A minibinder against bacterial GTP cyclohydrolase 1

The starting design was a 93-residue minibinder that paired its fourth strand with a strand of bacterial GTP cyclohydrolase 1 and laid its second helix against the neighbouring surface. All structures were predicted, and all binding outcomes were computed from them rather than measured.

Target: MDQDKIKEGVRLILEGIGEDVNREGLLETPDRIARMYGEIAGGMSQSAEEPLSKRFHVDNNEMVLEKDIVFYSMCEHHMLPFYGKAHVAYIPDGSVVGLSKIARTVEIFAKRLQIQEQLTAQIADAFVEYLKPQGVMVMIEAEHLCMTMRGVKKPGAQTVTYVTRGVFDENEQLQNKFFRLVK

Starting binder: GRYEYVPTKEYYRARERTYRFLERKYGAVVEPLEGDDSVARMVLTEDELDEVYDDVARFMLRRGIDSVIMVITELPDGRYDVTVRLLPKLRKV

Predicted starting complex, target first:
């Protein structure tokens, strides 16, 4: 990540919107924003292979569900935040990961410039690729600041996306169980 | 990796069946988006919102639909402005 390019880009944005980049309140802003992008986009350099390789064996392949995983991300269209909760379930095929690894996987993909439906699919596909479960289902519920503070200005609007893979694709009973448990 | 939509004949057929169901049951209006994409828009009561979650989940059983985007906005009168957009498989390339 090129910190100097980010700092200069921020200065140009500030000048472009008509600010005095040298005023006391803005002197440190380019540097703060450059450091901030190292944090909020830190998932760009990370792989879900690491958390999803920390597997352990189970004899019982009952559904694993982690709900209400808080996440924050940035919409690639306007670079404004969207944030909310992710819910992840899978049917194991002899292997599971700890609950903290599920949340870590969500975080890795959320800490990128994103589209909510892409974030949803990337999480599911990471489980398929690295954990190889019988199936996975991911649901994301989020508020988008690009919809609440600009554009259509729909305050309180919530965007819901979900995706299935494997045994969830054609099993209404599993899907309904997921939705009942998430509610 | 980049992701691209892979719409199939099954997707378009399932999408049409789903939007017609939403029109009949909820009075939804199908609105065009970019390209050949579209969204079903409806105003729902709280009870109908609970029902539409279950109905939309059933659409995942139809081949070709990979994900659903729902946008839900509470209205001043306690009803909900809801849009439903059905997406084909989003494939890593």
């Amino acid at each position: 990540m090129d910190q100097d390019k980010i700092k200069e880009g921020v200065r140009l944005i500030l000048e472009g919107i008509g600010e005095d980049v040298n005023r006391e309140g803005l002197l440190e802003t380019p540097d703060r924003i450059a450091r901030m992008y190292g944090e909020i986009a830190g998932g760009m350099s990370q792989s879900a292979e690491e958390p999803l390789s920390k597997r352990f064996h189970v004899d019982n392949n009952e559904m694993v569900l982690e709900k209400d995983i808080v996440f924050y991300s940035m919409c690639e269209h306007h670079m404004l935040p969207f944030y909310g909760k992710a819910h992840v379930a899978y049917i194991p095929d002899g292997s599971v990961v700890g609950l903290s690894k599920i949340a870590r996987t969500v975080e890795i993909f959320a800490k990128r410039l994103q589209i909510q439906e892409q974030l949803t699919a990337q999480i599911a596909d990471a489980f398929v690729e690295y954990l190889k479960p019988q199936g996975v289902m991911v649901m994301i519920e989020a508020e988008h600041l690009c919809m609440t503070m600009r554009g259509v200005k729909k305050p309180g609007a919530q965007t819901v996306t979900y995706v299935t893979r494997g045994v969830f694709d054609e099993n209404e009973q599993l899907q309904n169980k997921f939705f009942r448990l998430v509610k | 990796g980049r992701y691209e939509y892979v719409p199939t004949k099954e997707y378009y057929r399932a999408r049409e069946r789903t939007y017609r169901f939403l029109e009949r049951k909820y009075g939804a209006v199908v609105e065009p988006l970019e390209g050949d994409d579209s969204v079903a828009r409806m105003v729902l009561t709280e009870d109908e919102l609970d029902e539409v979650y279950d109905d939309v989940a059933r659409f995942m059983l139809r081949r070709g639909i990979d994900s659903v985007i729902m946008v839900i906005t509470e209205l001043p009168d306690g009803r909900y402005d809801v849009t439903v957009r059905l997406l084909p498989k989003l494939r890593k390339v």

Binder Val68, Met70 and Ile72 formed backbone hydrogen bonds with target Tyr162, Val160 and Gln158, respectively. On the binder's helix, Ala57 rested against target Phe179, and Arg58 formed a salt bridge with target Glu172.

The first variant changed binder methionine 60 to tyrosine and aspartate 66 to arginine. The methionine had touched target Tyr162, and the aspartate had paired with target Arg165. The variant was a poorer predicted binder and was dropped. It could not be placed reliably on the target, leaving each mutation's role unknown.

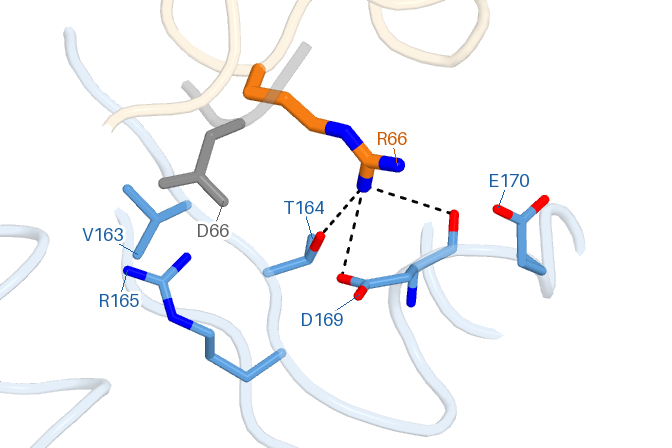
Aspartate 66 to arginine near target Arg165 and Asp169, with the old side chain gray, the new one orange and target residues blue. These views use one predicted model apiece and draw its polar contacts as dashes; some don't hold up in repeat predictions, and the text doesn't count them.

Next came serine 67 to methionine and methionine 70 to leucine, on the pairing strand. The serine had touched target Val163, and Met70 had bonded through its backbone to target Val160. The pair was predicted to strengthen binding and was kept. Met67 additionally reached target Glu117 and Thr161, while Leu70 nestled against Val160. Better nonpolar coverage of the target strand probably helped.

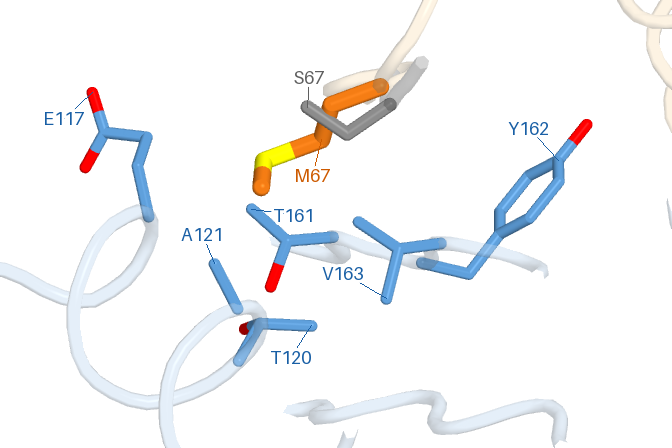
Serine 67 to methionine beside target Glu117, Thr161 and Val163.

Isoleucine 72 to tyrosine altered the backbone partner of target Gln158. Predicted binding was about unchanged, and isoleucine stayed. The ring lay against target Gln158 and Val160, but binder Leu70 lost its packing with Val160, perhaps cancelling the gain.

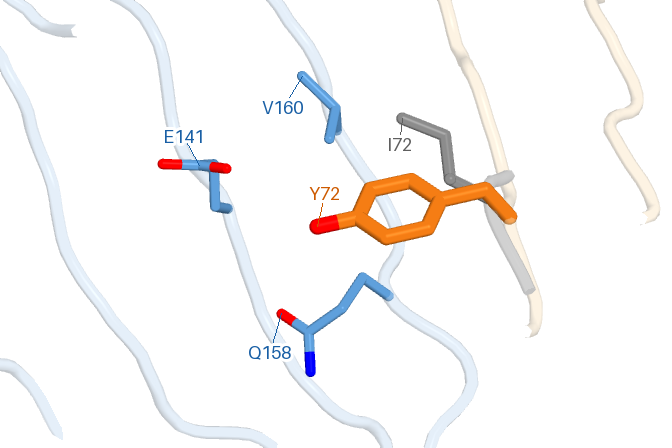
Isoleucine 72 to tyrosine beside target Glu141, Gln158 and Val160.

Valine 52 to leucine, at a helix position without lasting target contact, was combined with methionine 67 to serine, where the methionine had spanned target Glu117, Thr161 and Val163. This was expected to reduce affinity and was discarded. Ser67 reached only Val163, which suggests that the longer side chain mattered, though Leu52, still clear of the target, may have contributed.

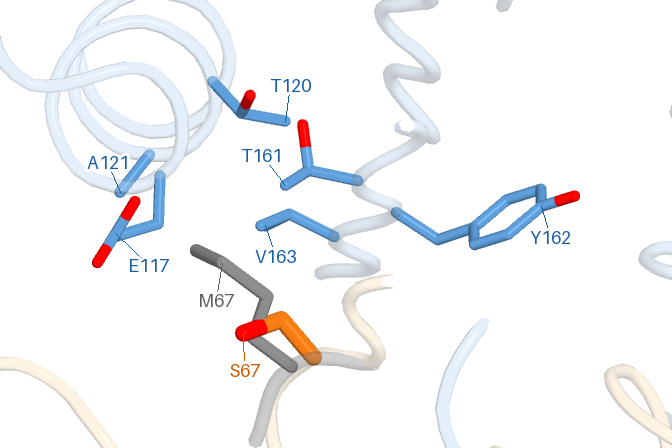
Methionine 67 to serine beside target Glu117, Thr161 and Val163.

Arginine 58 to leucine replaced a helix residue lying against target Glu172. The variant was predicted to bind more weakly, so arginine remained. Leucine only grazed the glutamate, and a long, positive side chain probably suits that acidic neighbour better.

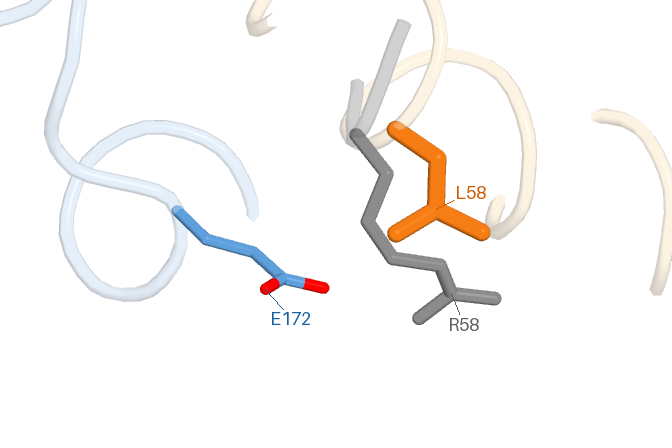
Arginine 58 to leucine beside target Glu172.

Aspartate 66 to lysine reversed the charge of the residue paired with target Arg165. It was expected to enhance affinity and joined the best design so far. Lys66 formed a salt bridge with target Asp169, and binder Leu61 gained a backbone hydrogen bond to target Gln175. Switching partners may have seated the adjoining loop better. Positive charge here was therefore unlikely to be the sole problem in the first variant.

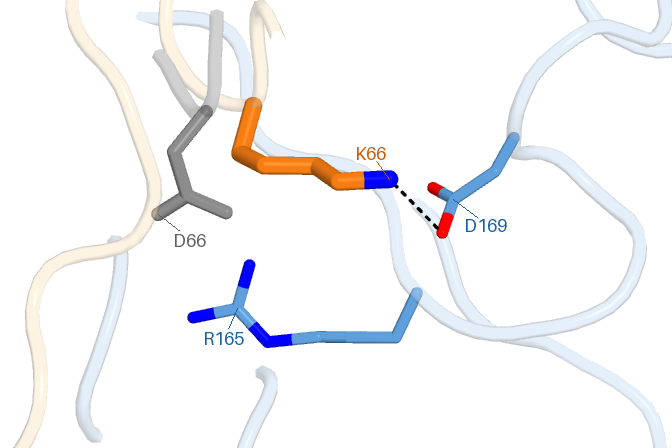
Aspartate 66 to lysine beside target Arg165 and Asp169.

Another variant paired alanine 57 to tyrosine with threonine 73 to isoleucine. The alanine had sat against target Gln175 and Phe179, and the threonine against target Lys154. These mutations were predicted to weaken binding and were dropped. Ile73 added target Ala157, but Tyr57 lost Gln175, and binder Arg58 and Leu61 also lost contacts. The large ring may have crowded the helix, although it was not tested alone.

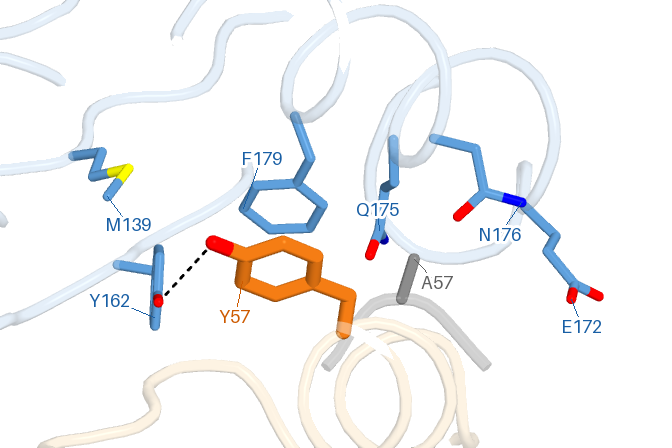
Alanine 57 to tyrosine among target Tyr162, Gln175 and Phe179.

Valine 71 to isoleucine enlarged a strand residue that had brushed target Met147, Gln158 and Thr159. The result was a poorer predicted binder, and valine stayed. Isoleucine met Met147 more firmly, but binder Ala57 and Leu61 lost packing with target Gln175, possibly through a small shift in the binder's position.

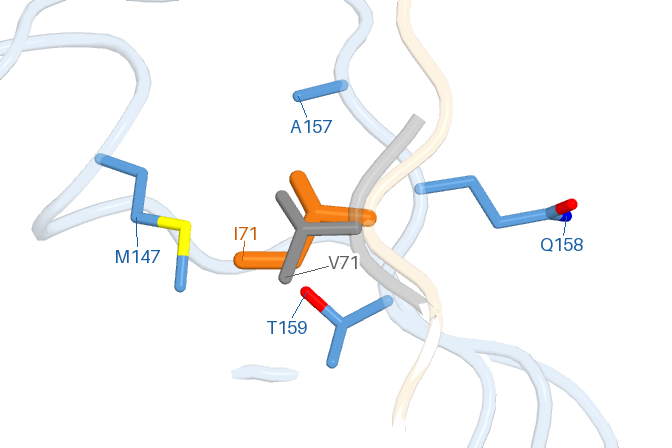
Valine 71 to isoleucine beside target Met147, Gln158 and Thr159.

Tyrosine 53 to lysine changed a helix residue in glancing contact with target Gln158, Tyr162 and Phe179. This variant was predicted to bind more tightly and became the best design so far. Lysine only skimmed Tyr162 and Phe179, so the contacts did not explain the gain.

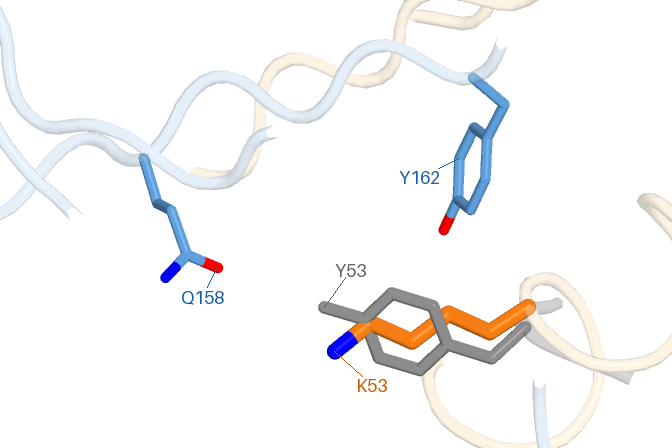
Tyrosine 53 to lysine near target Gln158 and Tyr162.

Aspartate 54 to isoleucine came with glutamate 74 to proline. The aspartate, on the helix, had just reached target Asn176, while the glutamate, on the strand, had no consistent partner. Together they were predicted to strengthen binding and were carried forward. Ile54 met target Phe179, Pro74 met target Gly156, and binder Lys53 gained a salt bridge to target Glu141. Covering the phenylalanine with a nonpolar side chain plausibly helped, but the credit cannot be divided.

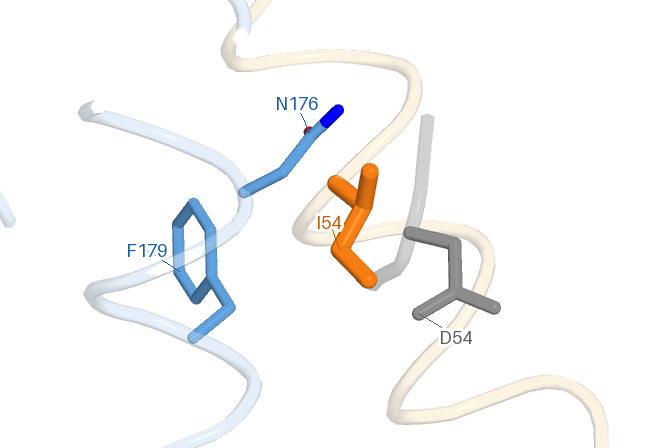
Aspartate 54 to isoleucine beside target Asn176 and Phe179.

Valine 71 to isoleucine was then tried in this new background, where valine still lightly touched target Met147, Gln158 and Thr159. Predicted affinity stayed about level, and the mutation was not adopted. Isoleucine made the same faint contacts, so its extra methyl group apparently offered little.

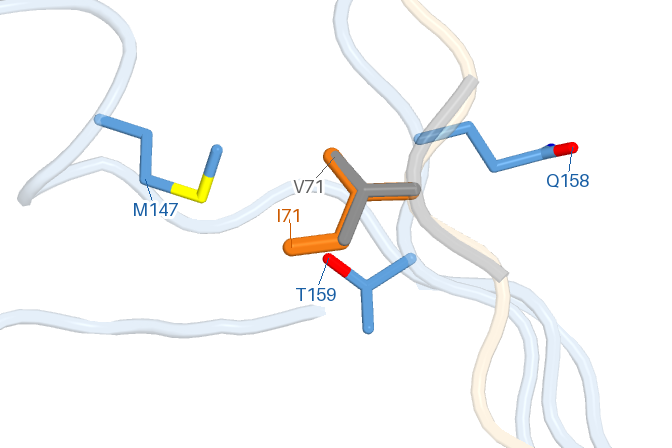
Valine 71 to isoleucine near target Met147, Gln158 and Thr159.

Lysine 53 to arginine replaced a residue that now paired with target Glu141 and lay along target Val160 and Phe179. The variant was predicted to bind far more weakly and was discarded. Arginine kept the salt bridge but lost both nonpolar contacts, suggesting that lysine's slender shape mattered beyond its charge.

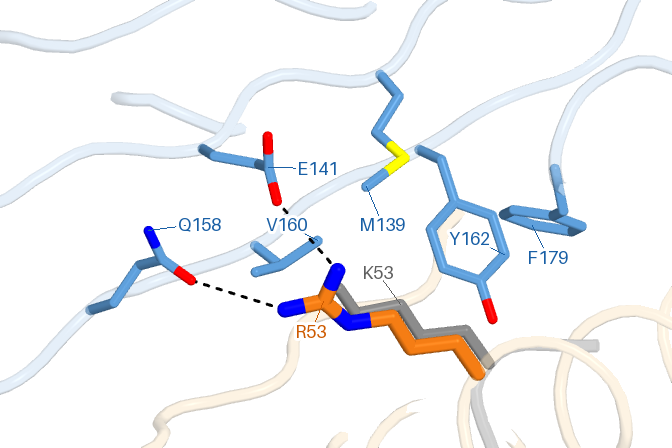
Lysine 53 to arginine among target Glu141, Val160 and Phe179.

Three mutations followed together: isoleucine 54 to tyrosine, valine 68 to methionine and leucine 70 to tryptophan. Ile54 had touched target Phe179, Val68 target Tyr162, and Leu70 both Tyr162 and Val160. The combination was expected to reduce affinity greatly and was dropped. The larger residues kept those partners, but binder Lys53 lost its backbone hydrogen bond to Tyr162, and binder Met60 parted from target Val163 and Thr164. Their combined bulk may have pushed the helix away.

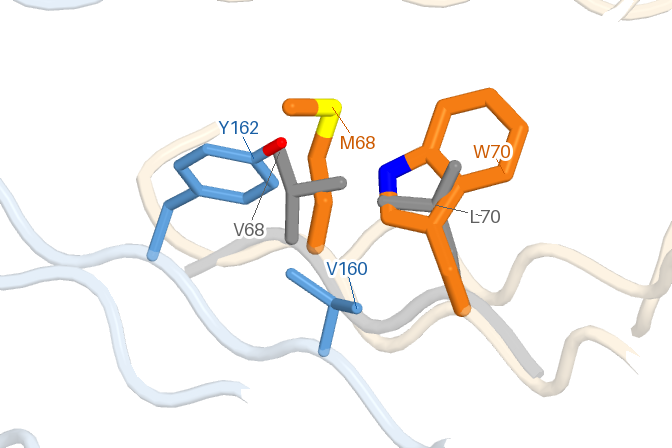
Leucine 70 to tryptophan and valine 68 to methionine beside target Val160 and Tyr162.

Glutamate 46 to aspartate shortened a helix residue with no regular target contact. Predicted binding was essentially unchanged, and glutamate stayed. Aspartate also lay outside the interface, which probably explains the result.

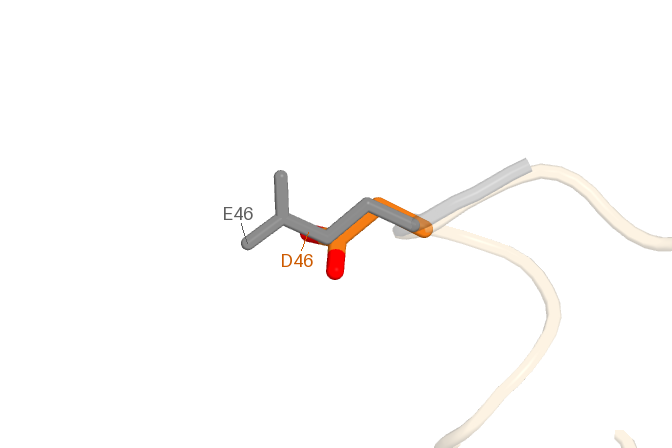
Glutamate 46 to aspartate, with no target residue close enough to be drawn.

A further variant combined aspartate 47 to glutamate, glycine 64 to proline and isoleucine 72 to tyrosine. Only Ile72 had a steady partner, target Gln158. This was a better predicted binder, and all three mutations were kept. Tyr72 again covered target Gln158 and Val160, this time with binder Leu70 still against Val160. Glu47 and Pro64 made no lasting contacts, but binder Arg62 gained a backbone hydrogen bond with target Asp169. Since Tyr72 alone had been neutral earlier, proline may have helped by stiffening the loop, though no variant isolated it.

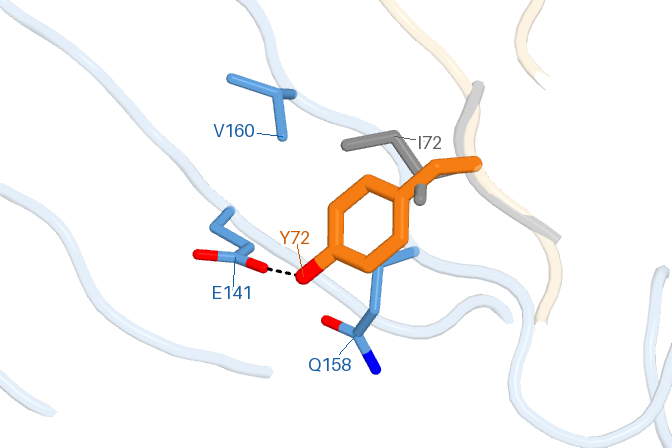
Isoleucine 72 to tyrosine near target Glu141, Gln158 and Val160.

That variant was the best overall, with a confidently modelled interface and far stronger predicted binding than the starting design.

Final binder: GRYEYVPTKEYYRARERTYRFLERKYGAVVEPLEGDDSVARMVLTEEELDEVKIDVARFMLRRPIKMVILVYTPLPDGRYDVTVRLLPKLRKV

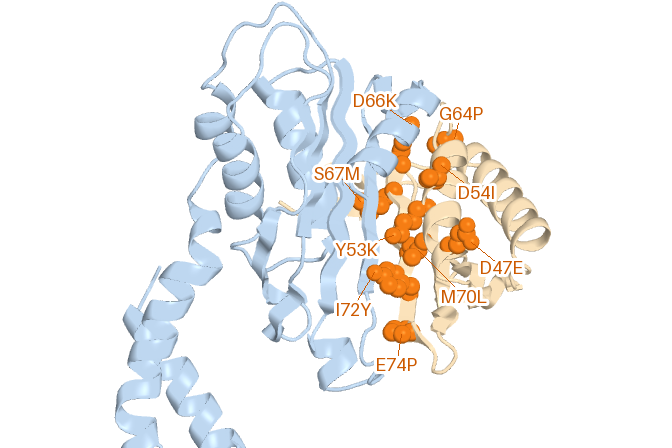
The whole final complex, with the target pale blue, the binder pale orange and side chains that differ from the start as orange spheres.

The predictions favor a binder whose positions 68, 70 and 72 pair through the backbone with target Tyr162, Val160 and Gln158. Moderate nonpolar side chains suit 68 and 70, tyrosine fits at 72, and methionine at 67 extends the coverage. Around target Phe179, they favor lysine at binder position 53, isoleucine at 54 and a small alanine at 57. Binder Arg58 and Lys66 complement the target's acidic Glu172 and Asp169. The predictions argue against arginine at 53 and leucine at 58, and show no benefit from isoleucine at 71. Less certainly, because the mutations came in groups, they disfavor serine at 67 and added bulk at 54, 57, 60, 68 and 70.